Researcher: The target is a bacterial acetyltransferase: MDDLGTIGRGHHLICAIGTTKRQSYIEQVEPFDLPFATLVHPSARISSTSPIGVGAIVSAGVIVAAQSEIGSHTILNRGVLIGHHTRIGRYVTVSPGANIAGKCVIEDGCYVAMGAIVLDGRRVGRGSVIAAGSLVTRDVPENVQVMGSPARIKKEGVDGR

The starting minibinder is: DEDYEDDALFLLVKGDKIVIVVLDKKLKVLKEVNVYDKEKAQKIMKKFKGGVDIDLDDFRVIE

The predicted pose of the binder on its target:
């Protein structure tokens, strides 16, 4: 039976799991010491001032505005909009159509569900989940799920999705 | 018929070639599919819980 150490020689890795389980799988394959690559769909529009971390996936129709930062192993799915001066952490999943305004901070391990909106200047704490279609008008603590318009804490003790 | 619960899904990239690889919990290769074999690639992505719904054949690789 072949293992990753054999078939992965001379290749780069990308983890394509759309949930926060992605971090665990990436950690499990680290002993193979294989490099990661980044995938960018040709229709994505990424400012040259906005670095994208290794292992990230940037899907069709994504716009990343100026002076932002996308962390390693983060997935920006179809049609995601990232405003200027916004920092997206590592292992974040941003689902289709989510709209994150400028000067935001989305910390490591967050899950921003489909069509969610995060207003300018908000911080979303690590591991938190923004439910689909929610409108985030206030900072979100770590490890909570918020839902609604305006979004409110509905569940605590979560760690991504 | 196989479900890939608790297995990991990775992409192996070399140049312009992308291969989908499914690994078991012991990191052994269960399956390999070239992304250009769209029917097989879609079947794996569809069966794999938590997989990313993306169109893999149009991506540009950045290292």
């Amino acid at each position: 039976m072949d293992d990753l150490g054999t078939i992965g020689r001379g290749h780069h890795l990308i983890c394509a799991i759309g949930t926060t389980k992605r971090q665990s799988y990436i950690e499990q394959v680290e002993p193979f010491d294989l490099p990661f690559a980044t995938l960018v769909h040709p229709s994505a529009r990424i400012s040259s001032t906005s670095p994208i971390g290794v292992g990230a996936i940037v899907s069709a129709g994504v716009i990343v505005a100026a002076q932002s930062e996308i962390g390693s192993h983060t997935i920006l799915n179809r049609g995601v909009l990232i405003g200027h001066h916004t920092r997206i952490g590592r292992y974040v999943t941003v689902s289709p159509g989510a709209n994150i305004a400028g000067k935001c901070v989305i910390e490591d391990g967050c899950y921003v569900a489909m069509g969610a909106i995060v207003l300018d200047g908000r911080r979303v704490g690590r591991g938190s989940v923004i439910a689909a279609g929610s409108l985030v008008t206030r900072d979100v603590p770590e490890n909570v799920q918020v839902m609604g318009s305006p979004a409110r804490i509905k569940k605590e003790g979560v760690d991504g999705r | 018929d196989e479900d890939y619960e608790d297995d990991a899904l990775f992409l192996l990239v070399k140049g312009d070639k992308i291969v989908i690889v499914v690994l078991d919990k012991k990191l052994k290769v269960l399956k390999e599919v070239n992304v250009y074999d769209k029917e097989k690639a879609q079947k794996i992505m569809k069966k794999f819980k938590g997989g990313v719904d993306i169109d893999l054949d149009d991506f540009r690789v950045i290292e």

Modeller: Every structure and binding outcome here comes from prediction, not measurement.

Researcher: The first step is K to R at binder position 28, a loop residue touching target M1. Would this variant bind less well?

Modeller: No, about as well, by prediction. Arginine keeps the charge and the M1 contact. The starting sequence remains the working design.

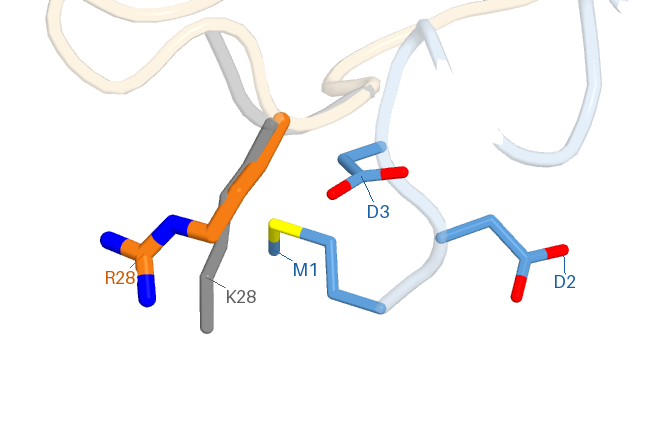
K to R at position 28 near target M1, D2 and D3, with the old side chain gray, the new orange and the target blue. Throughout, dashed lines are the polar contacts of just the one model drawn; some don't hold up in repeat predictions, and the text doesn't count them.

Researcher: Next come L to D at position 11 and I to V at 54. In the first strand, L11 pairs backbones with target I14 and touches A16; I54 meets target I57. Is recognition compromised?

Modeller: Yes, severely, in the prediction. No reliable pose emerges. Burying aspartate against nonpolar residues is a likely cost, though the valine may contribute.

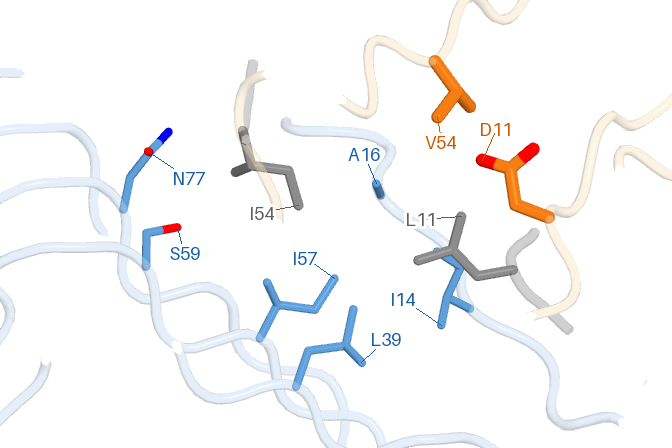
L to D at position 11 and I to V at 54, with target I14, A16 and I57.

Researcher: Take D to T at position 7 and F to L at 10. D7 hydrogen-bonds to target Y25 through backbone; F10 nestles among target L13, C15, Y25 and V29. True or false: affinity rises.

Modeller: False; predicted affinity falls, and the pose is uncertain. Leucine may underfill that hydrophobic pocket, but neither mutation is isolated.

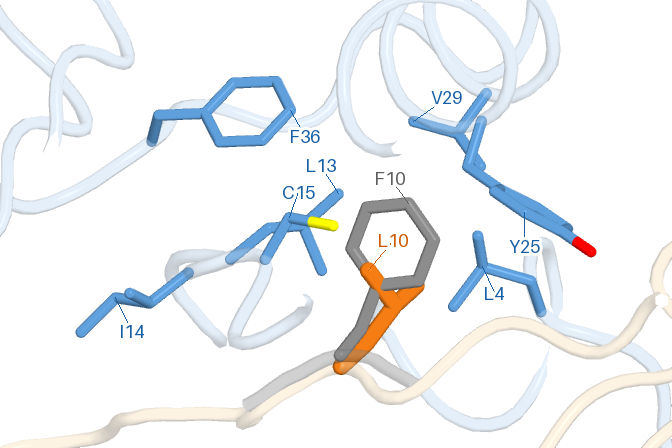
F to L at position 10, with target L13, C15, Y25 and V29.

Researcher: Imagine only K to R at position 14, which rests against target H11. How would affinity compare?

Modeller: Predicted affinity is comparable. Arginine also reaches H11, so either long, positive side chain seems acceptable. The working design stays.

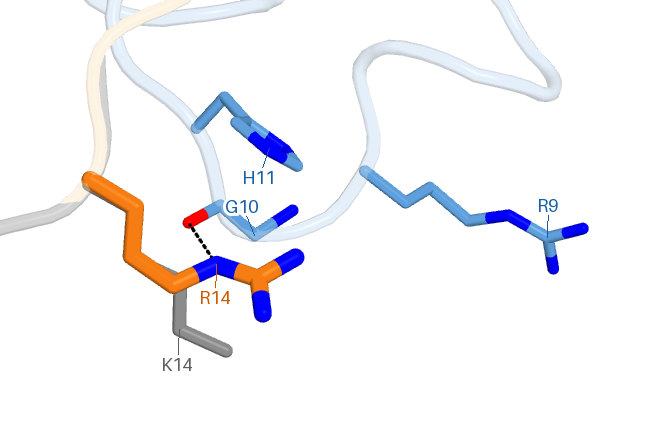
K to R at position 14, with target R9, G10 and H11.

Researcher: Would D to N at position 58, a loop residue touching target H41, make a stronger or weaker candidate?

Modeller: Stronger, the prediction suggests, and it becomes the working design. Asparagine contacts target P42, while backbone hydrogen bonds to target A16 and R78 disappear elsewhere. Those changes don't explain the gain; perhaps a neutral amide is easier to shield from water than a charge.

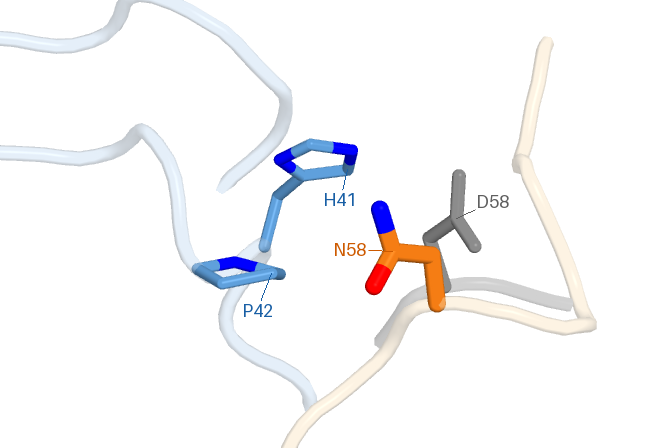
D to N at position 58, with target H41 and P42.

Researcher: Now E to R at position 32, in the third strand, grazing target I7. Would that bind less well?

Modeller: No, predicted binding is similar. Arginine leans on I7 and forms a salt bridge with target D2, but water may compete with that pairing. It isn't kept.

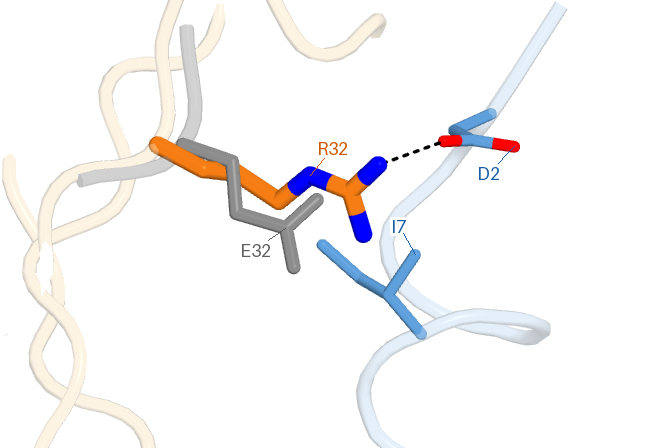
E to R at position 32, with target D2 and I7.

Researcher: Combine F to W at position 10 with K to R at both 14 and 28. F10 occupies the Y25 pocket, K14 touches target H11, and K28 skims target D2. Does recognition suffer?

Modeller: No, predicted recognition is unaffected. Tryptophan additionally reaches target I14, I26 and F36, while R14 adds G10 and R28 meets M1. The pocket evidently accommodates a larger ring, but the working design stays.

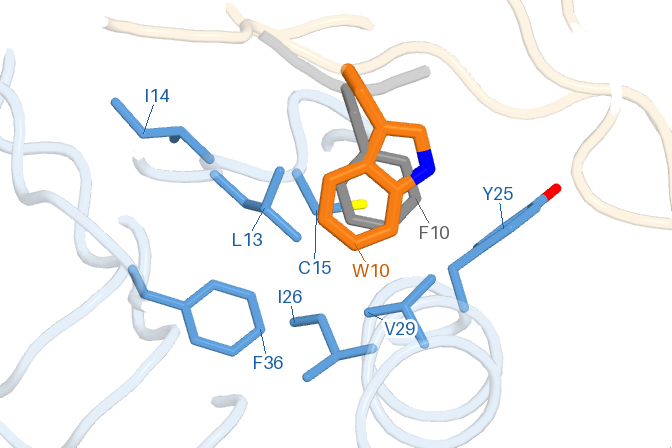
F to W at position 10, with target I14, I26 and F36.

Researcher: Consider F to E at position 10, L to P at 27, and E to V at 32. Besides the pocket residue, this replaces L27, against target Q28, V29 and F32, and E32, near target I7. True or false: affinity improves.

Modeller: False; predicted affinity drops sharply, with no dependable pose. Charge in a hydrophobic pocket is a plausible cause, and proline could distort the loop.

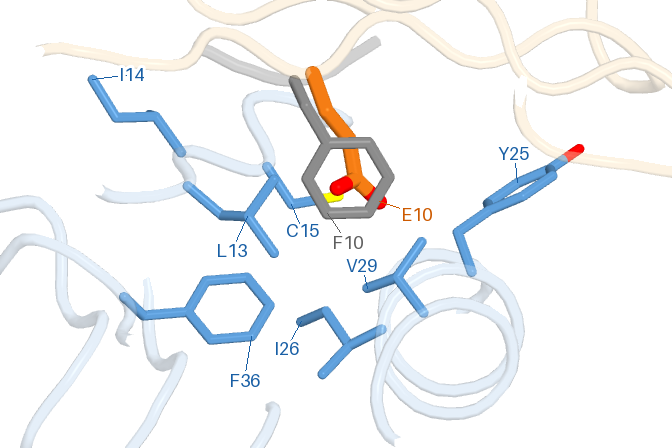
F to E at position 10, with target L13, Y25 and V29.

Researcher: Suppose we have D to N at position 7, F to W at 10, and G to A at 51. D7 brushes target I17 and Y25, F10 sits in its pocket, and G51 brushes target A16 and G18. How does affinity compare?

Modeller: Predicted affinity is higher, and all three are kept. W10 again reaches I26 and F36, N7 hydrogen-bonds to Y25 through backbone, and A51 remains peripheral. Binder V52 regains its backbone pairing with A16. Tryptophan brought no gain earlier, so its companions may matter.

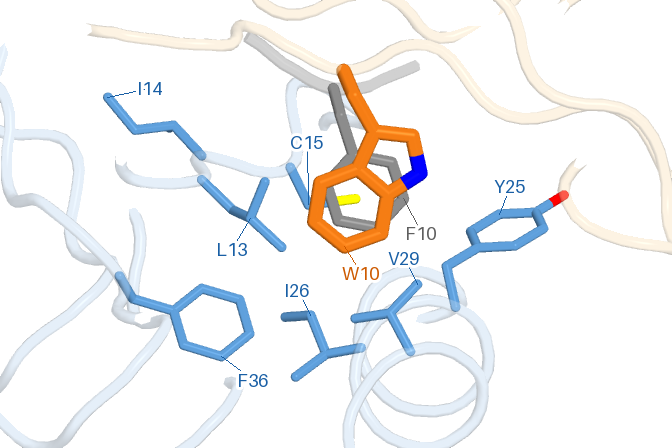
F to W at position 10, with target Y25, I26 and F36.

Researcher: What about K to R at position 14 and E to Q at 63, which touch target H11 and H12 respectively? Stronger or weaker?

Modeller: Neither; they look equivalent in the prediction. Both histidine contacts persist, suggesting position 63 needs no negative side chain. Neither mutation is kept.

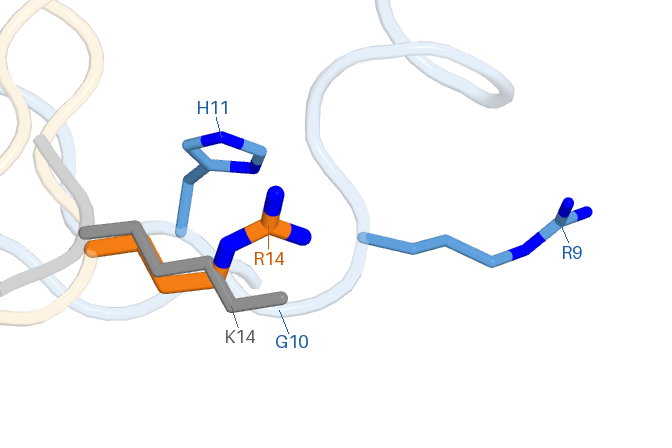
K to R at position 14, with target R9, G10 and H11.

Researcher: Next are K to A at position 26, E to Q at 32, and F to L at 59. K26 grazes target Q28, E32 has no lasting contact, and F59 lies against target L39. Would binding weaken?

Modeller: No, it is predicted to strengthen, giving a new working design. L59 keeps the L39 contact, Q32 skims target I7, and A26 makes no lasting contact. Leucine apparently suffices beside L39, though the source of the gain is unclear.

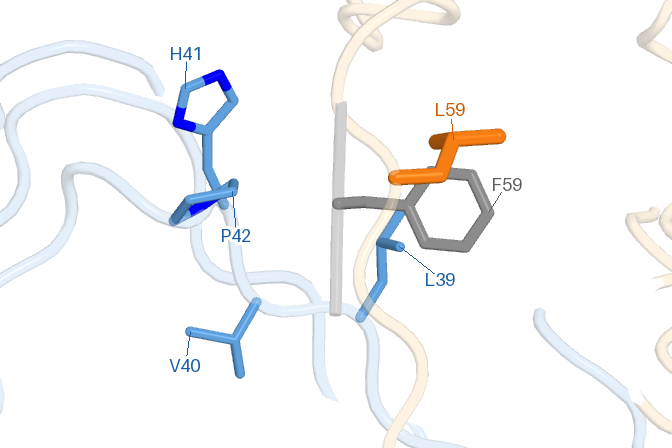
F to L at position 59, with target L39, V40, H41 and P42.

Researcher: Take K to R at position 28, just reaching target D2 and D3, and F to V at 48, against target I17. Is recognition compromised?

Modeller: No, predicted recognition improves, and both carry forward. R28 stays marginal, V48 only grazes I17, and binder D6 takes over N7's bond to target Y25. Arginine was neutral earlier, hinting at valine, but the contacts offer no clear explanation.

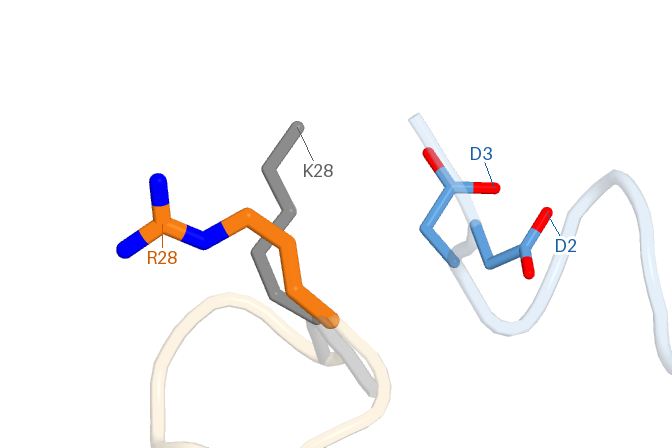
K to R at position 28, with target D2 and D3.

Researcher: Now K to R at position 14, V to P at 29, and E to Q at 63. K14 and E63 meet the target's G10 to H12 stretch; V29 pairs backbones with target D2 and touches D3 and I7. True or false: affinity increases.

Modeller: False; modelled affinity stays level, so nothing is kept. Proline, lacking a backbone NH, loses the D2 bond and retains only I7. Q63 gains a hydrogen bond to H12, which might compensate.

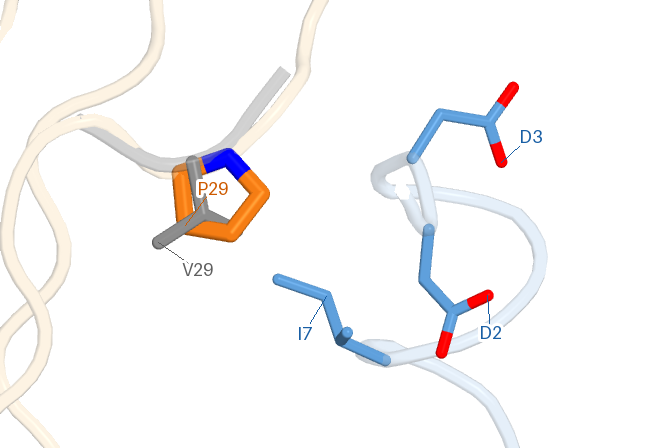
V to P at position 29, with target D2, D3 and I7.

Researcher: Imagine L to V at position 11, L to K at 27, and N to L at 58. L11 lies against target I14; L27 bonds to target L4's backbone and touches Q28, V29 and F32; N58 meets target H41 and P42. How would affinity compare?

Modeller: Much lower, by prediction. V11 keeps its backbone pairing but loses side-chain packing on I14. K27 and L58 keep their neighbours, yet lysine brings charge to a largely hydrophobic patch. Any of the three could contribute.

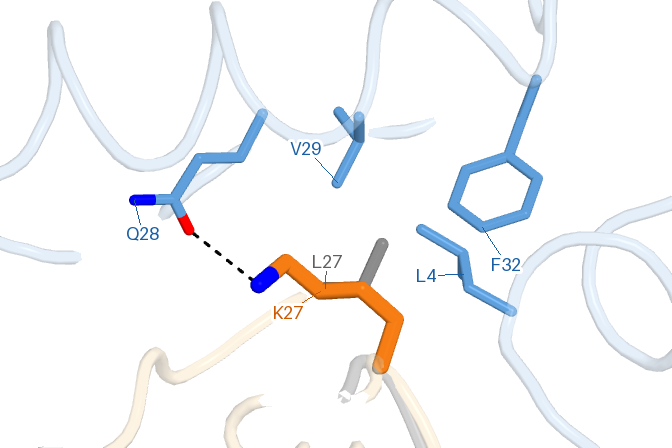
L to K at position 27, with target L4, Q28, V29 and F32.

Researcher: Consider K to R at positions 14 and 47, with E to Q at 63. K14 touches target G10 and H11, E63 touches H12, and helical K47 has no lasting contact. Stronger or weaker?

Modeller: Neither, the prediction suggests. Both histidine contacts remain and R47 stays off the interface, consistent with mild substitutions. The working design stands.

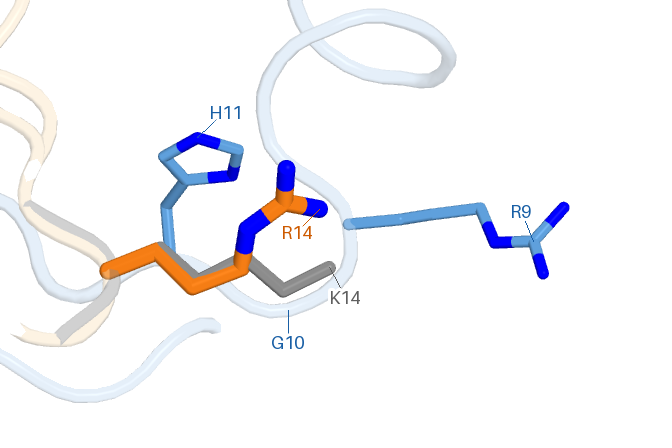
K to R at position 14, with target R9, G10 and H11.

Researcher: Then D to G at position 1, V to P at 29, and E to Q at 63. D1 is off the interface, V29 bonds to target D2, and E63 touches target H12. Would this bind less well?

Modeller: No, about equally in the prediction, and it isn't adopted. G1 stays uninvolved and P29 again loses D2, now without Q63's compensating hydrogen bond. That backbone link seems dispensable.

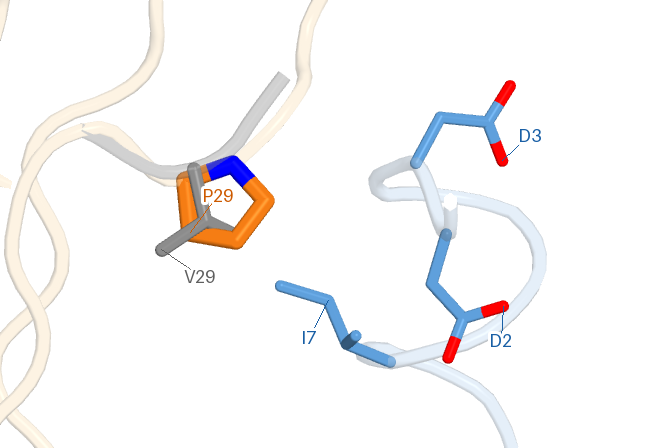
V to P at position 29, with target D2, D3 and I7.

Researcher: Take W to F at position 10, V to P at 13, and N to D at 58. W10 fills the pocket, V13 pairs backbones with target H12, and N58 touches target H41 and P42. Does recognition suffer?

Modeller: Yes, predicted recognition declines. F10 misses target F36, and D58 loses H41 while restoring the charge. P13 keeps a backbone bond to H12, though proline generally suits strands poorly. The blame may be shared.

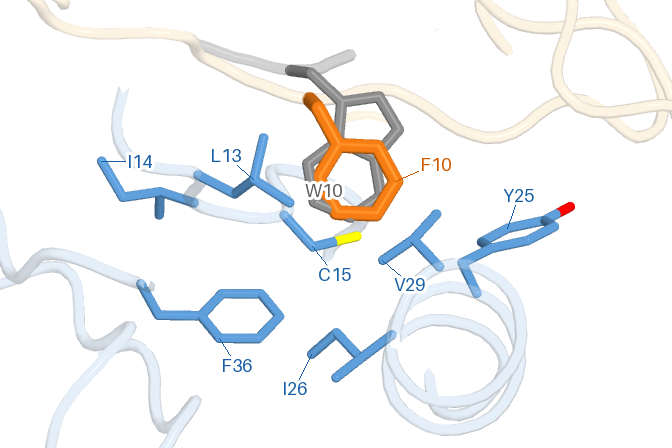
W to F at position 10, with target Y25, I26 and F36.

Researcher: Next are L to F at position 9, D to E at 53, and I to Y at 54. L9 pairs backbones with target A16, D53 forms a salt bridge with target R78, and I54 touches target L39. True or false: affinity goes up.

Modeller: False; predicted affinity falls steeply. F9 adds target I17 and Y54 reaches A16 and I57, but binder V52 loses its packing against A16 and I17. E53 trades the salt bridge for a backbone hydrogen bond. The larger rings may crowd this region.

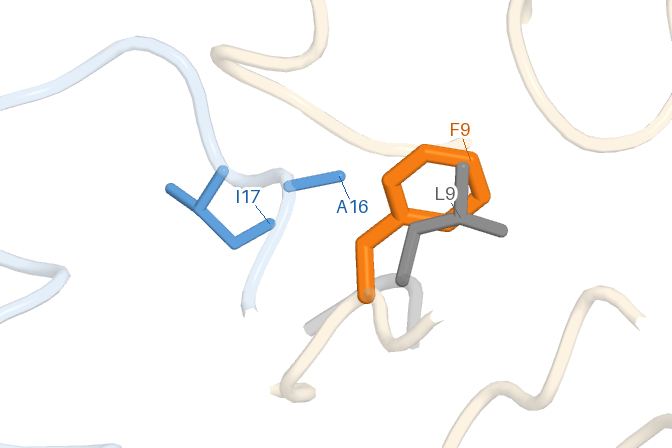
L to F at position 9, with target A16 and I17.

Researcher: Imagine D to G at position 6, W to F at 10, and K to R at 14. D6 forms a salt bridge with target K21, W10 fills the pocket, and K14 meets target G10 and H11. How would affinity compare?

Modeller: Predicted affinity is lower. Glycine loses the salt bridge, F10 no longer reaches target I14, I26 or F36, and R14 keeps H11. Arginine has been harmless before, so the other two are likelier causes.

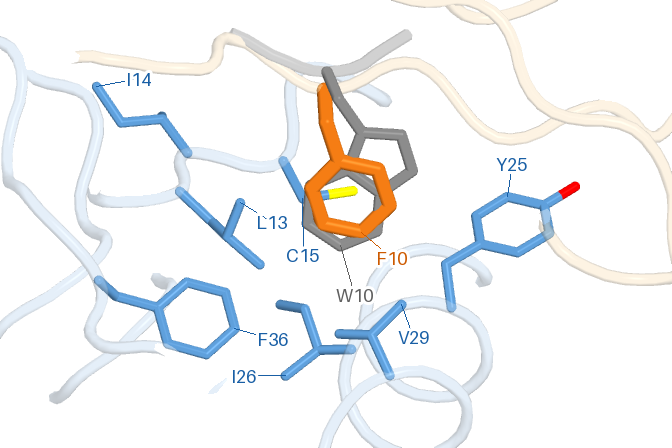
W to F at position 10, with target I14, I26 and F36.

Researcher: Which design comes out best, and what does this target want?

Modeller: The working design from step twelve, predicted to bind far better than the start: DEDYEDNALWLLVKGDKIVIVVLDKALRVLKQVNVYDKEKAQKIMKKVKGAVDIDLDNLRVIE

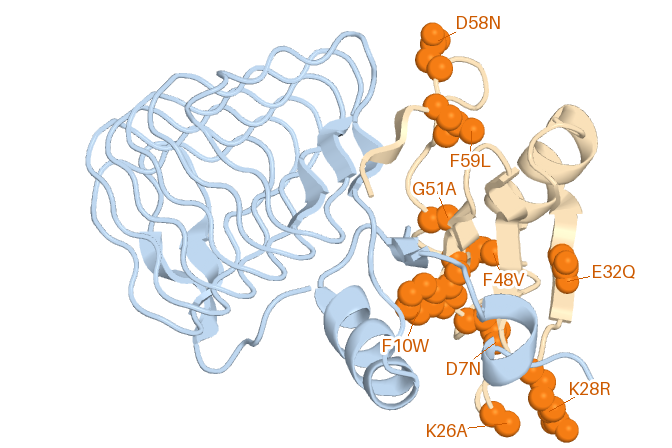
The final complex, target pale blue and binder pale orange, with side chains differing from the start as orange spheres.

Modeller: The predictions favor a strand whose positions 9, 11 and 13 pair backbones with target A16, I14 and H12. Position 10 suits a large aromatic, probably tryptophan, in the pocket by target Y25 and F36. Leucines at binder 11 and 27 cover hydrophobic patches, while V52 and L59 meet target A16 and L39. Binder R60 and I62 add backbone bonds to target V40 and T38.

They also favor neutral asparagine at 58, and aspartates at 6 and 53 facing target K21 and R78. Positions 14, 28, 29, 32 and 63 appear tolerant. They disfavor charge at 10, 11 or 27, smaller side chains at 10 or 11, and bulky rings at 9 and 54, though those warnings all rest on combined mutations.